# Side-chain changes in a minibinder against a Heliantheae FBD domain-containing protein

The target was an FBD domain-containing protein from Heliantheae, possibly a single domain of it.

Target sequence: MLPHLRDLILFGPSFGKEDEIRFVLFLVTSSPNLKKLKIEMNYNPTEAISQTANSLFDLLDYSYVKLDHLDYLEITNFSNMKPEMDFLKLVLAKSPMLKKVRIVINNDVSATDEVKMLKDLLWNPCAYPGVQIKCERS

Starting minibinder: HLPPALRDPARRRRIAAAVRRVYRRHAAEGSRERIPYPFAIEVDRGRLTVPPHDLSDYGRYLGRNRAAAEAFLRLVQEVARELQ

The two are predicted to dock like this:
Amino acid sequence: MLPHLRDLILFGPSFGKEDEIRFVLFLVTSSPNLKKLKIEMNYNPTEAISQTANSLFDLLDYSYVKLDHLDYLEITNFSNMKPEMDFLKLVLAKSPMLKKVRIVINNDVSATDEVKMLKDLLWNPCAYPGVQIKCERS
Amino acid sequence: HLPPALRDPARRRRIAAAVRRVYRRHAAEGSRERIPYPFAIEVDRGRLTVPPHDLSDYGRYLGRNRAAAEAFLRLVQEVARELQ
Repeated sequence: MLPHLRDLILFGPSFGKEDEIRFVLFLVTSSPNLKKLKIEMNYNPTEAISQTANSLFDLLDYSYVKLDHLDYLEITNFSNMKPEMDFLKLVLAKSPMLKKVRIVINNDVSATDEVKMLKDLLWNPCAYPGVQIKCERS
Repeated sequence: HLPPALRDPARRRRIAAAVRRVYRRHAAEGSRERIPYPFAIEVDRGRLTVPPHDLSDYGRYLGRNRAAAEAFLRLVQEVARELQ
């Protein structure tokens, strides 16, 4: 456990790869007092999303995940892959103190896919009043 | 694109020196754990910055080996102490 860690900044994870998602989850769940989480995703247009990455969050037990102090989430270069959206939804569901979320969408995401993402996100049962969610294009 | 802490050469030298001291201590204690520690991981005042790397090796190793995961967390904490 890293009880003293307040800020976690990650550059370049690919959520098309199960093992890289597992590393991100490992650091996040090892940091119970985290206040800020920033992730710049790796865009790799030649890499297919692995089957195991796509299903990872469907198989995980989330009951132990608690981000009780997280108040800021930023994800940049967001490509709206299923595992990226699943991670975002997990953090939203497990962060009762979350105040601000900033999502910067990769320019290669189509306007149609961006609309689908926003609809899916609005349907997410984020029950925490006062959370400000900003979605931008890069 | 480099994290801000890694653009300062003096800070890079302090991080590298701290990592070397931690690894020497573990070697002197006979540690068998071969834990990858990215040279560019910044640990400073409650902030952990992980620069661009191929993170698959870290996830594979740390996510499937509890002893390695615990050793990695200890190394991060020790580097943080050395940078105080």

Structures were modelled, and every effect on binding described here came from a computed interface score rather than an experiment.

## The paired strands and their surroundings

The first mutant combined Val50→Ala and Gly59→Ala. Val50, in the binder's second strand, made backbone hydrogen bonds with target Ile9 and Phe11 and packed against Leu10, while helical Gly59 grazed target Asp19 and Phe23. Predicted binding was greatly reduced, and no reliable complex emerged. Alanine may have underfilled one site or crowded the other.

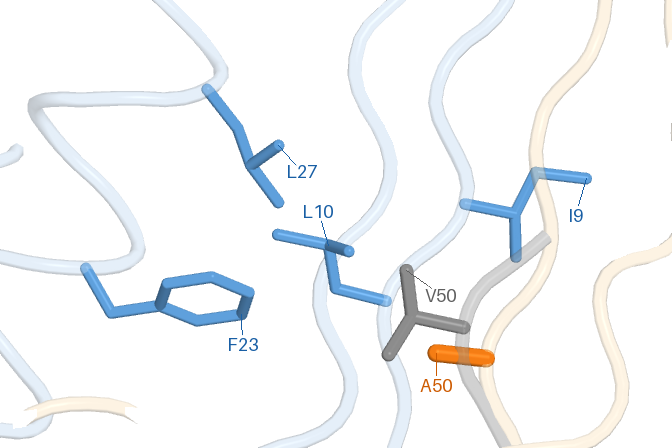
Val50→Ala near target Ile9, Leu10, Phe23 and Leu27, with the old side chain gray, the new one orange and target residues blue. Only one of the repeated predictions is pictured each time, with dashes for its possible hydrogen bonds; the description keeps to bonds found in a majority of the models.

Thr49→Phe altered a strand residue that lay against target Ile9 and Phe11. The mutant was inferior to the starting design by the score, and its placement was uncertain. A large ring probably fitted less well than the compact, β-branched threonine.

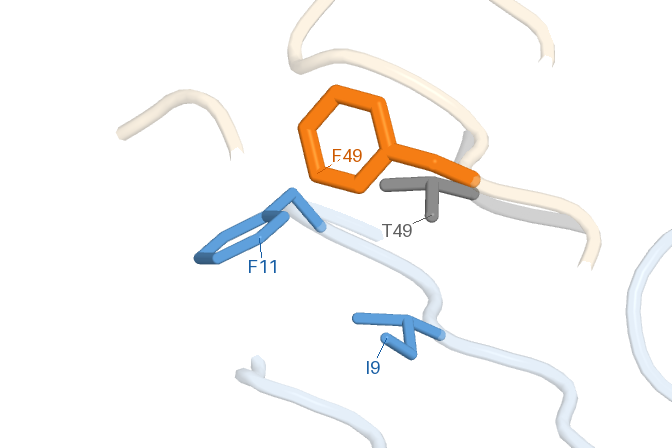
Thr49→Phe beside target Ile9 and Phe11.

Leu48→His, Ala69→Gly and Leu73→Tyr came together. Leu48 paired its backbone with target Asp7 and Ile9 and touched Leu5, Leu8 and Leu27. In the binder's third helix, Ala69 met target Phe26, and Leu73 met Leu2, Phe26 and Ser30. Predicted binding was much weaker, with no dependable pose. Polar groups on a hydrophobic surface and a helix-loosening glycine were all plausible causes.

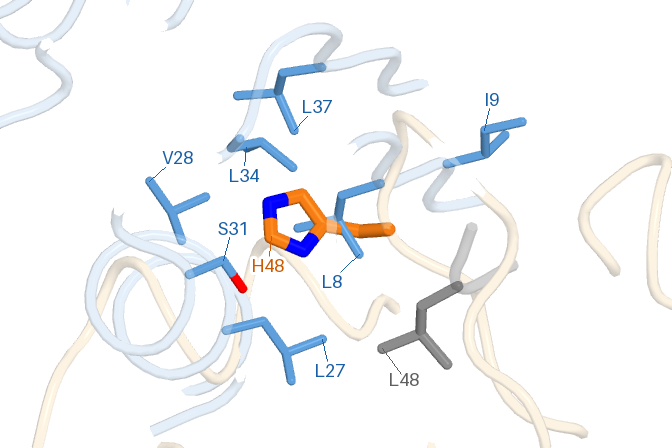
Leu48→His, overlaid on the earlier design's pose, with target Leu8, Ile9, Leu27, Val28, Ser31, Leu34 and Leu37.

Gly46→Ser and Arg47→Lys lay where a binder loop entered the strand. Gly46 made backbone hydrogen bonds with target Arg6 and Asp7, and Arg47 rested on Asp7 and Ile9, forming a salt bridge with the aspartate. Predicted binding was reduced. The complex could not be modelled confidently, so contacts offered no explanation.

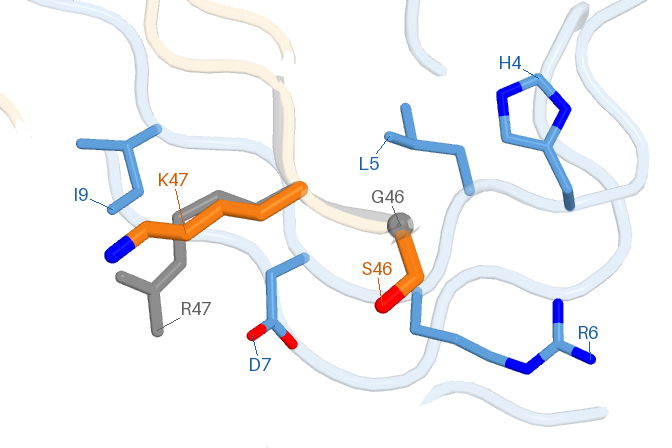
Gly46→Ser and Arg47→Lys near target His4, Leu5, Arg6, Asp7 and Ile9.

## The helical contacts

In the binder's second helix, Ser56→Asp and Arg60→Trp replaced a hydrogen bond to target Glu20 and a salt bridge to target Asp19, respectively. This mutant was inferior by the score. Asp56 only brushed target Asn42, and Trp60 hardly reached Asp19 and Glu20. Binder Arg64 settled against Asp19, but binder Leu48, Leu55 and Tyr58 lost their respective packing on target Leu27, Glu20 and Phe23. Trading positive charge for negative probably suited this acidic patch poorly.

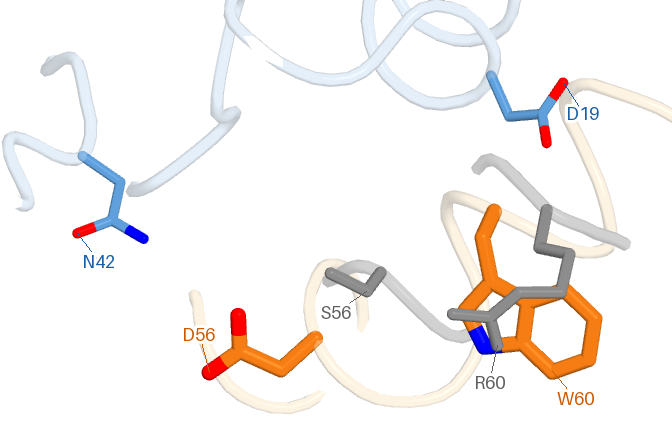
Arg60→Trp and Ser56→Asp with target Asp19 and Asn42, the old binder overlaid on the new pose.

Arg64→Gln removed salt bridges to target Glu18 and Asp19, along with a positive charge close to target Arg22. Predicted binding was essentially unchanged. Gln64 packed on Asp19 and hydrogen-bonded to it, although a few contacts elsewhere lapsed. The new bond and reduced repulsion may have offset the losses, and the starting design was retained.

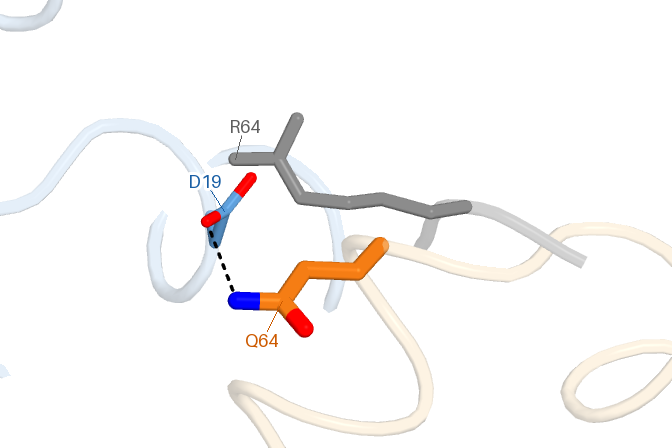
Arg64→Gln beside target Asp19, the old binder overlaid on the new pose.

Phe72→Val and Gln77→Pro both fell in the third helix. Phe72 packed against target Phe23 and Phe26, while Gln77 touched target Leu2 and hydrogen-bonded to the backbone of Met1. The mutant was far inferior by the score and had no trustworthy pose. Valine offers less hydrophobic surface and proline disrupts helices, so either could have been responsible.

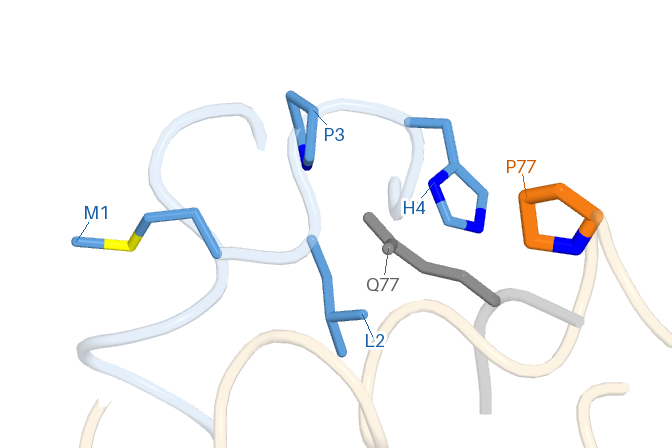
Gln77→Pro, overlaid on the earlier design's pose, with target Met1, Leu2, Pro3 and His4.

Val76→Arg and Gln77→Leu changed neighbouring residues that both touched target Leu2. Predicted binding was weaker, and the binder's position was unresolved. Arginine presumably matched that leucine poorly, and a leucine side chain at 77 could not hydrogen-bond to target Met1.

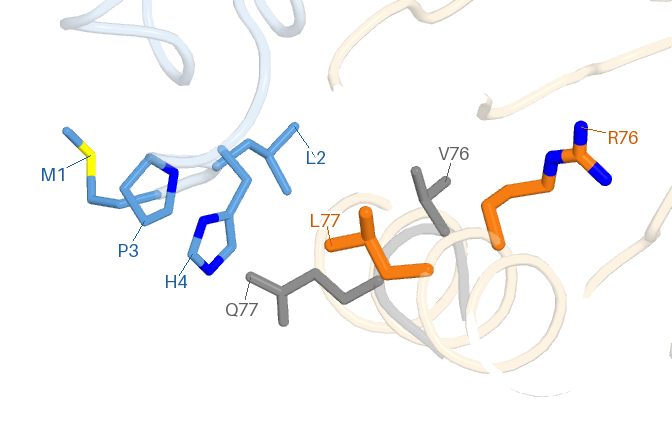
Gln77→Leu and Val76→Arg near target Met1, Leu2, Pro3 and His4.

Leu62→Lys altered a second-helix residue that lay on target Phe23 and Phe26. This single change sharply reduced predicted binding and left no credible complex. The likely cost was burying a charge against aromatic rings that had been covered by leucine.

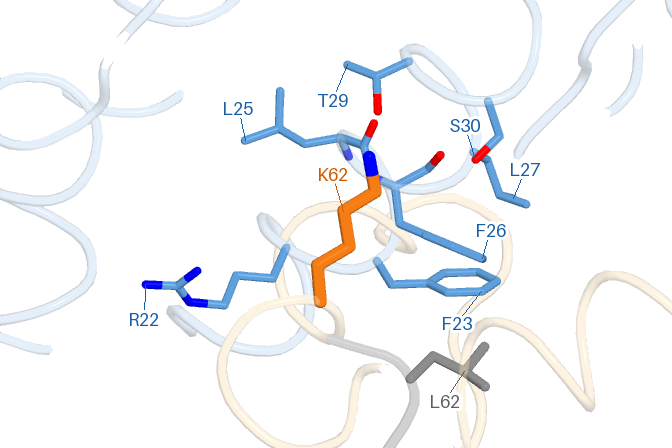
Leu62→Lys, overlaid on the earlier design's pose, with target Arg22, Phe23, Leu25, Phe26, Leu27, Thr29 and Ser30.

Asp54→Thr, in the same helix, removed a negative charge that sat near target Glu20. Predicted binding was improved, and this mutant became the best design so far. Thr54 made no lasting target contact, but binder Arg60 gained packing and a salt bridge with Glu20, and binder Arg66 reached target Phe26. Binder Leu55 lost its packing on Glu20, Ser56 its hydrogen bond to it, and Leu48 its contact with target Leu27. Relief of charge repulsion was the simplest interpretation.

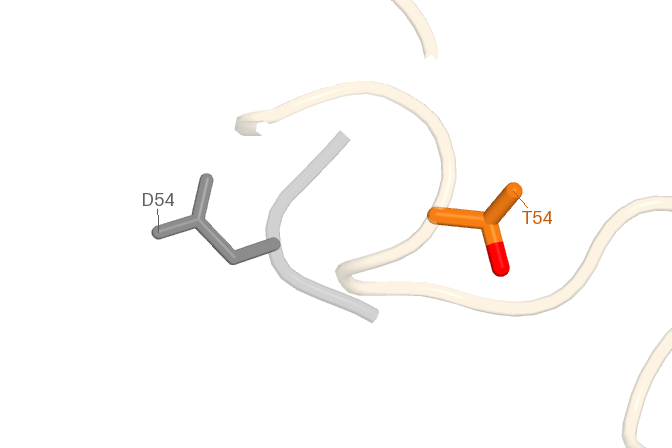
Asp54→Thr, the old binder overlaid on the new pose, with no target residue near enough to draw.

## The strand and its flanking positions

On the Thr54 background, Arg47→His and Pro51→Ile changed the salt-bridge partner of target Asp7 and a proline that skimmed target Phe11. Predicted binding fell steeply, with no convincing pose. Histidine is mostly uncharged, and proline may have shaped the end of the strand, but the effects could not be separated.

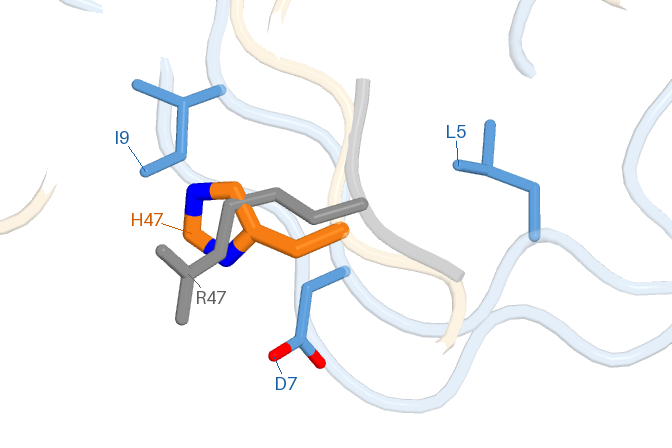
Arg47→His near target Leu5, Asp7 and Ile9.

Arg47→Gly was paired with Gln77→Asp, replacing the side chains that engaged target Asp7 and Ile9 on one side and Met1 and Leu2 on the other. By the score, the mutant was far inferior to the best design so far. Its placement was unreliable. The shorter, charged aspartate may have been unable to reproduce glutamine's hydrogen bond.

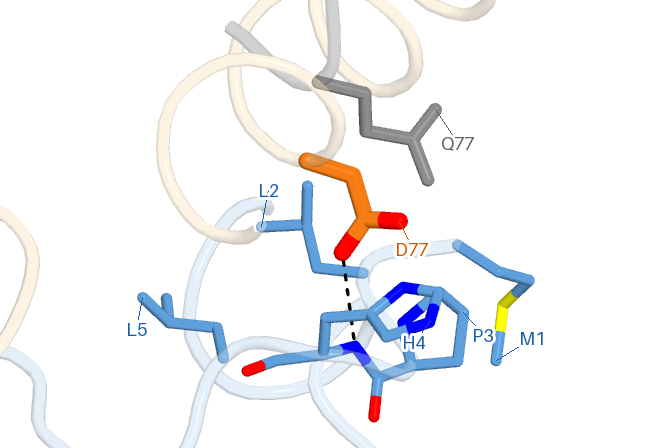
Gln77→Asp near target Met1, Leu2, Pro3, His4 and Leu5.

Thr49→Val and Val50→Ile changed the strand residues that packed on target Ile9 and Phe11, and on Leu10, respectively. Predicted binding stayed about the same, and neither change was kept. Both new residues reproduced the old contacts, including the backbone pairing at 50, suggesting that similar β-branched shapes were interchangeable here.

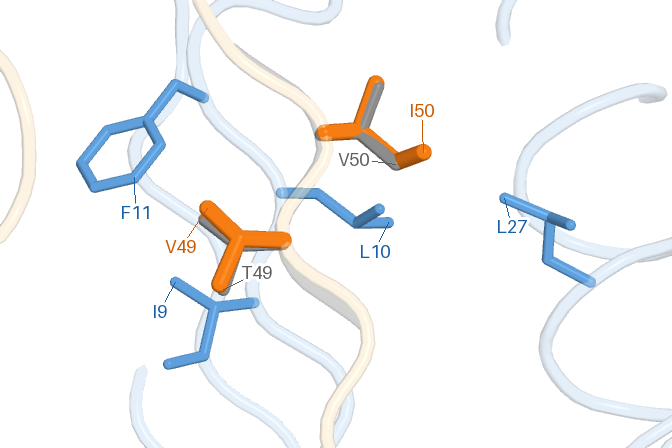
Val50→Ile and Thr49→Val with target Ile9, Leu10, Phe11 and Leu27.

His1→Gly, Gly46→Ser and Val50→Arg followed. His1 had no stable target contact, whereas Gly46 and Val50 paired with the target backbone and Val50 also covered target Leu10. Predicted binding was much weaker, and no pose was well supported. Arginine in the hydrophobic site at 50 was a natural suspect, though Ser46 had also appeared in an earlier inferior mutant.

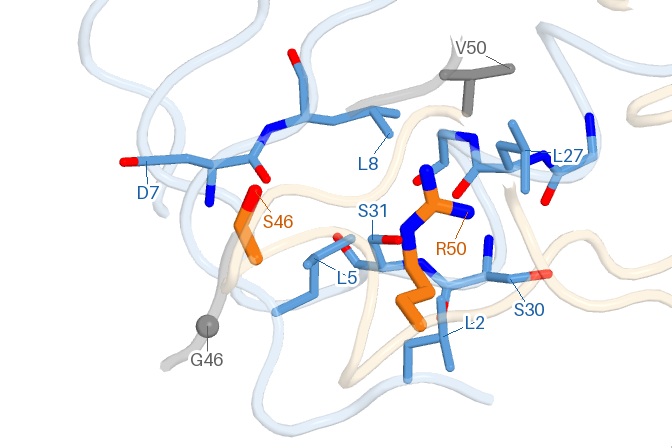
Val50→Arg and Gly46→Ser, overlaid on the earlier design's pose, with target Leu2, Leu5, Asp7, Leu8, Phe26, Leu27, Val28, Ser30 and Ser31.

Gly46→Tyr and Val50→Ile revisited the positions that bonded to the backbone of target Arg6 and Asp7, and of Ile9 and Phe11. This mutant was far superior by the score, and both changes joined Thr54 in the best design so far. The backbone bonds persisted, Tyr46 added packing on target Arg6, and Ile50 reached target Phe23 as well as Leu10. Extra buried surface probably helped. The earlier neutral result with Ile50 hinted that Tyr46 mattered, but neither change was tested alone.

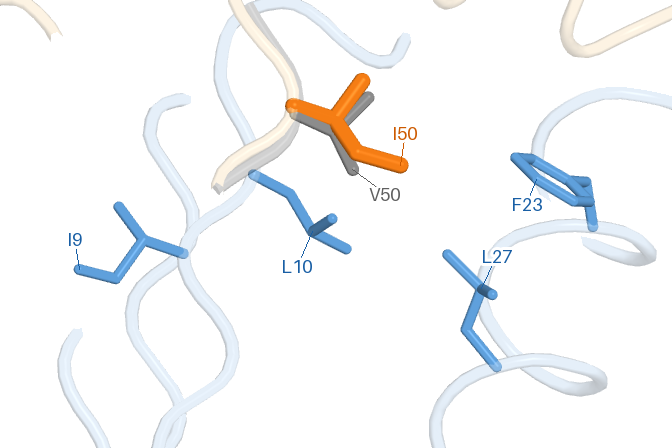
Val50→Ile among target Ile9, Leu10, Phe23 and Leu27.

## The periphery and the ends of the strand

Glu33→Leu altered a binder loop residue with no consistent target contact. Predicted binding was greatly reduced. Leu33 did not engage the target either, so the contacts left the result unexplained; an effect on the binder's own fold was one possibility.

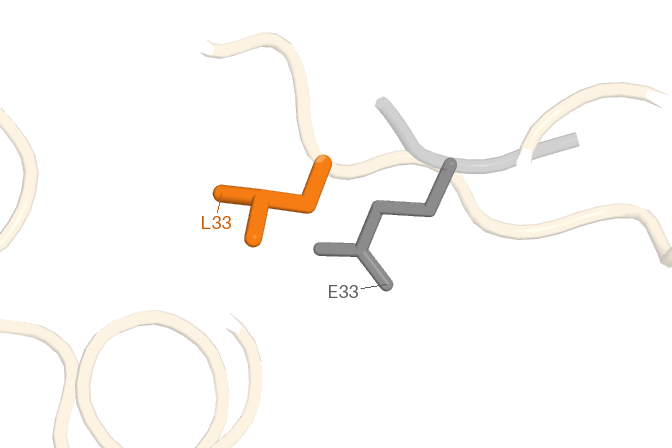
Glu33→Leu, the old binder overlaid on the new pose, with no target residue within drawing range.

Arg47→Glu, Gly63→Arg and Arg66→His were combined. Arg47 formed its salt bridge with target Asp7, helical Gly63 lightly touched target Asp19, Arg22 and Phe23, and Arg66 packed on target Phe26. The mutant proved far inferior by the score. Glu47 kept its packing but placed like charge beside Asp7, and His66 lost Phe26. Arg63 formed salt bridges with target Glu18 and Asp19 but approached Arg22, while binder Arg60 and Arg64 lost contacts with target Glu20 and Asp19, respectively. Repulsion and displaced contacts may together have outweighed the new bridges.

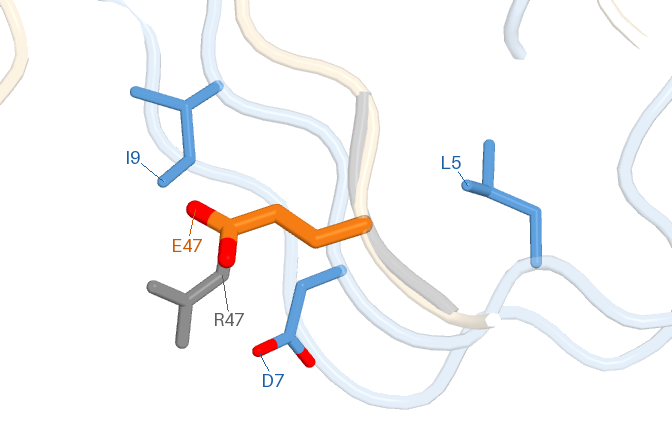
Arg47→Glu beside target Leu5, Asp7 and Ile9.

Arg47→Gly was then made alone, removing the side chain that lay on target Asp7 and Ile9. Predicted binding was largely unaffected, and the change was not kept. Gly47 scarcely touched target Leu5 and Asp7. Binder Leu55 shifted from target Phe23 to Leu10, while binder Phe72 and Val76 gained packing on target Leu27 and Leu2. The salt bridge thus seemed dispensable on this background, which cast suspicion on Asp77 in the earlier pairing.

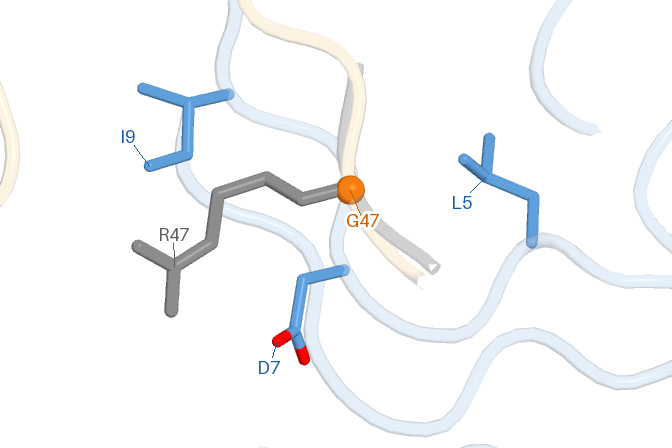
Arg47→Gly near target Leu5, Asp7 and Ile9.

His1→Tyr, Arg47→Lys and Pro52→Met came together. His1 just reached target Phe11, Arg47 engaged Asp7 and Ile9, and Pro52, early in the second helix, packed on Phe11. Predicted binding was stronger, and all three changes were kept. Tyr1 packed on Phe11, and Lys47 held its packing without the salt bridge. Met52 reached target Leu10, Pro13, Phe23 and Val24, although binder Leu55 lost Phe23. Both Met52 and binder His53 made backbone hydrogen bonds with Phe11, and His53 also touched target Gly12. Replacing proline supplied a backbone NH and a longer hydrophobic side chain, plausibly extending the strand pairing, though its contribution was not isolated.

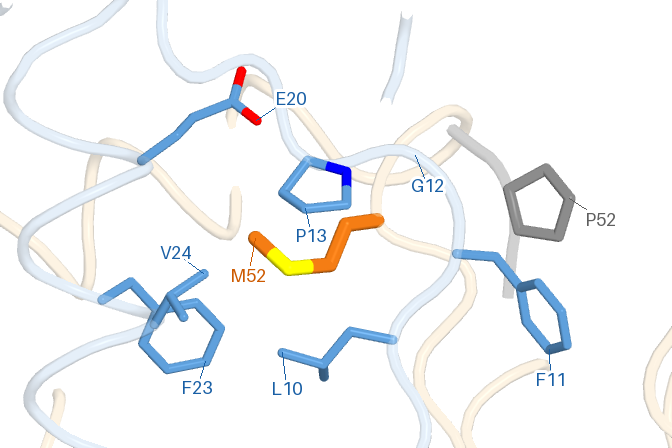
Pro52→Met with target Leu10, Phe11, Gly12, Pro13, Glu20, Phe23 and Val24, the old binder overlaid on the new pose.

## Requirements of the target surface

The best design overall carried His1→Tyr, Gly46→Tyr, Arg47→Lys, Val50→Ile, Pro52→Met and Asp54→Thr. Its interface was confidently modelled, and its predicted binding was far stronger than that of the starting design.

Final sequence: YLPPALRDPARRRRIAAAVRRVYRRHAAEGSRERIPYPFAIEVDRYKLTIPMHTLSDYGRYLGRNRAAAEAFLRLVQEVARELQ

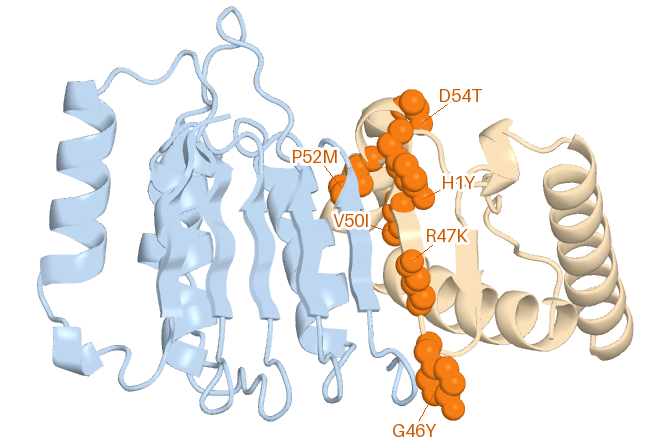
The final complex, with the target pale blue, the binder pale orange and side chains that differ from the start as orange spheres.

The predictions favored a binder whose residues 46 to 53 paired by backbone bonds along target Arg6 to Phe11. The preferred design had tyrosine at 46, leucine at 48, a small β-branched residue at 49, and isoleucine and methionine at 50 and 52 to cover target Leu10 and Phe23. Tyr1 added packing on target Phe11, and position 47 did not need a salt bridge.

On the target helix, the models favored hydrophobic cover for Phe23 and Phe26 from binder Leu62, Ala69, Phe72 and Leu73, with binder Val76 and Gln77 holding the target's N-terminus. Beside target Asp19 and Glu20, they favored a neutral residue at 54 and retention of Ser56 and Arg60, while 64 accepted arginine or glutamine.

The clearest things to avoid were charge at 62, a bulky ring at 49, acid at 54 and leucine in place of the distant Glu33. On evidence from combined changes only, the predictions also disfavored polar or charged residues at 48, 50 and 76, serine at 46, acid at 47 or 56, and replacement of Gln77.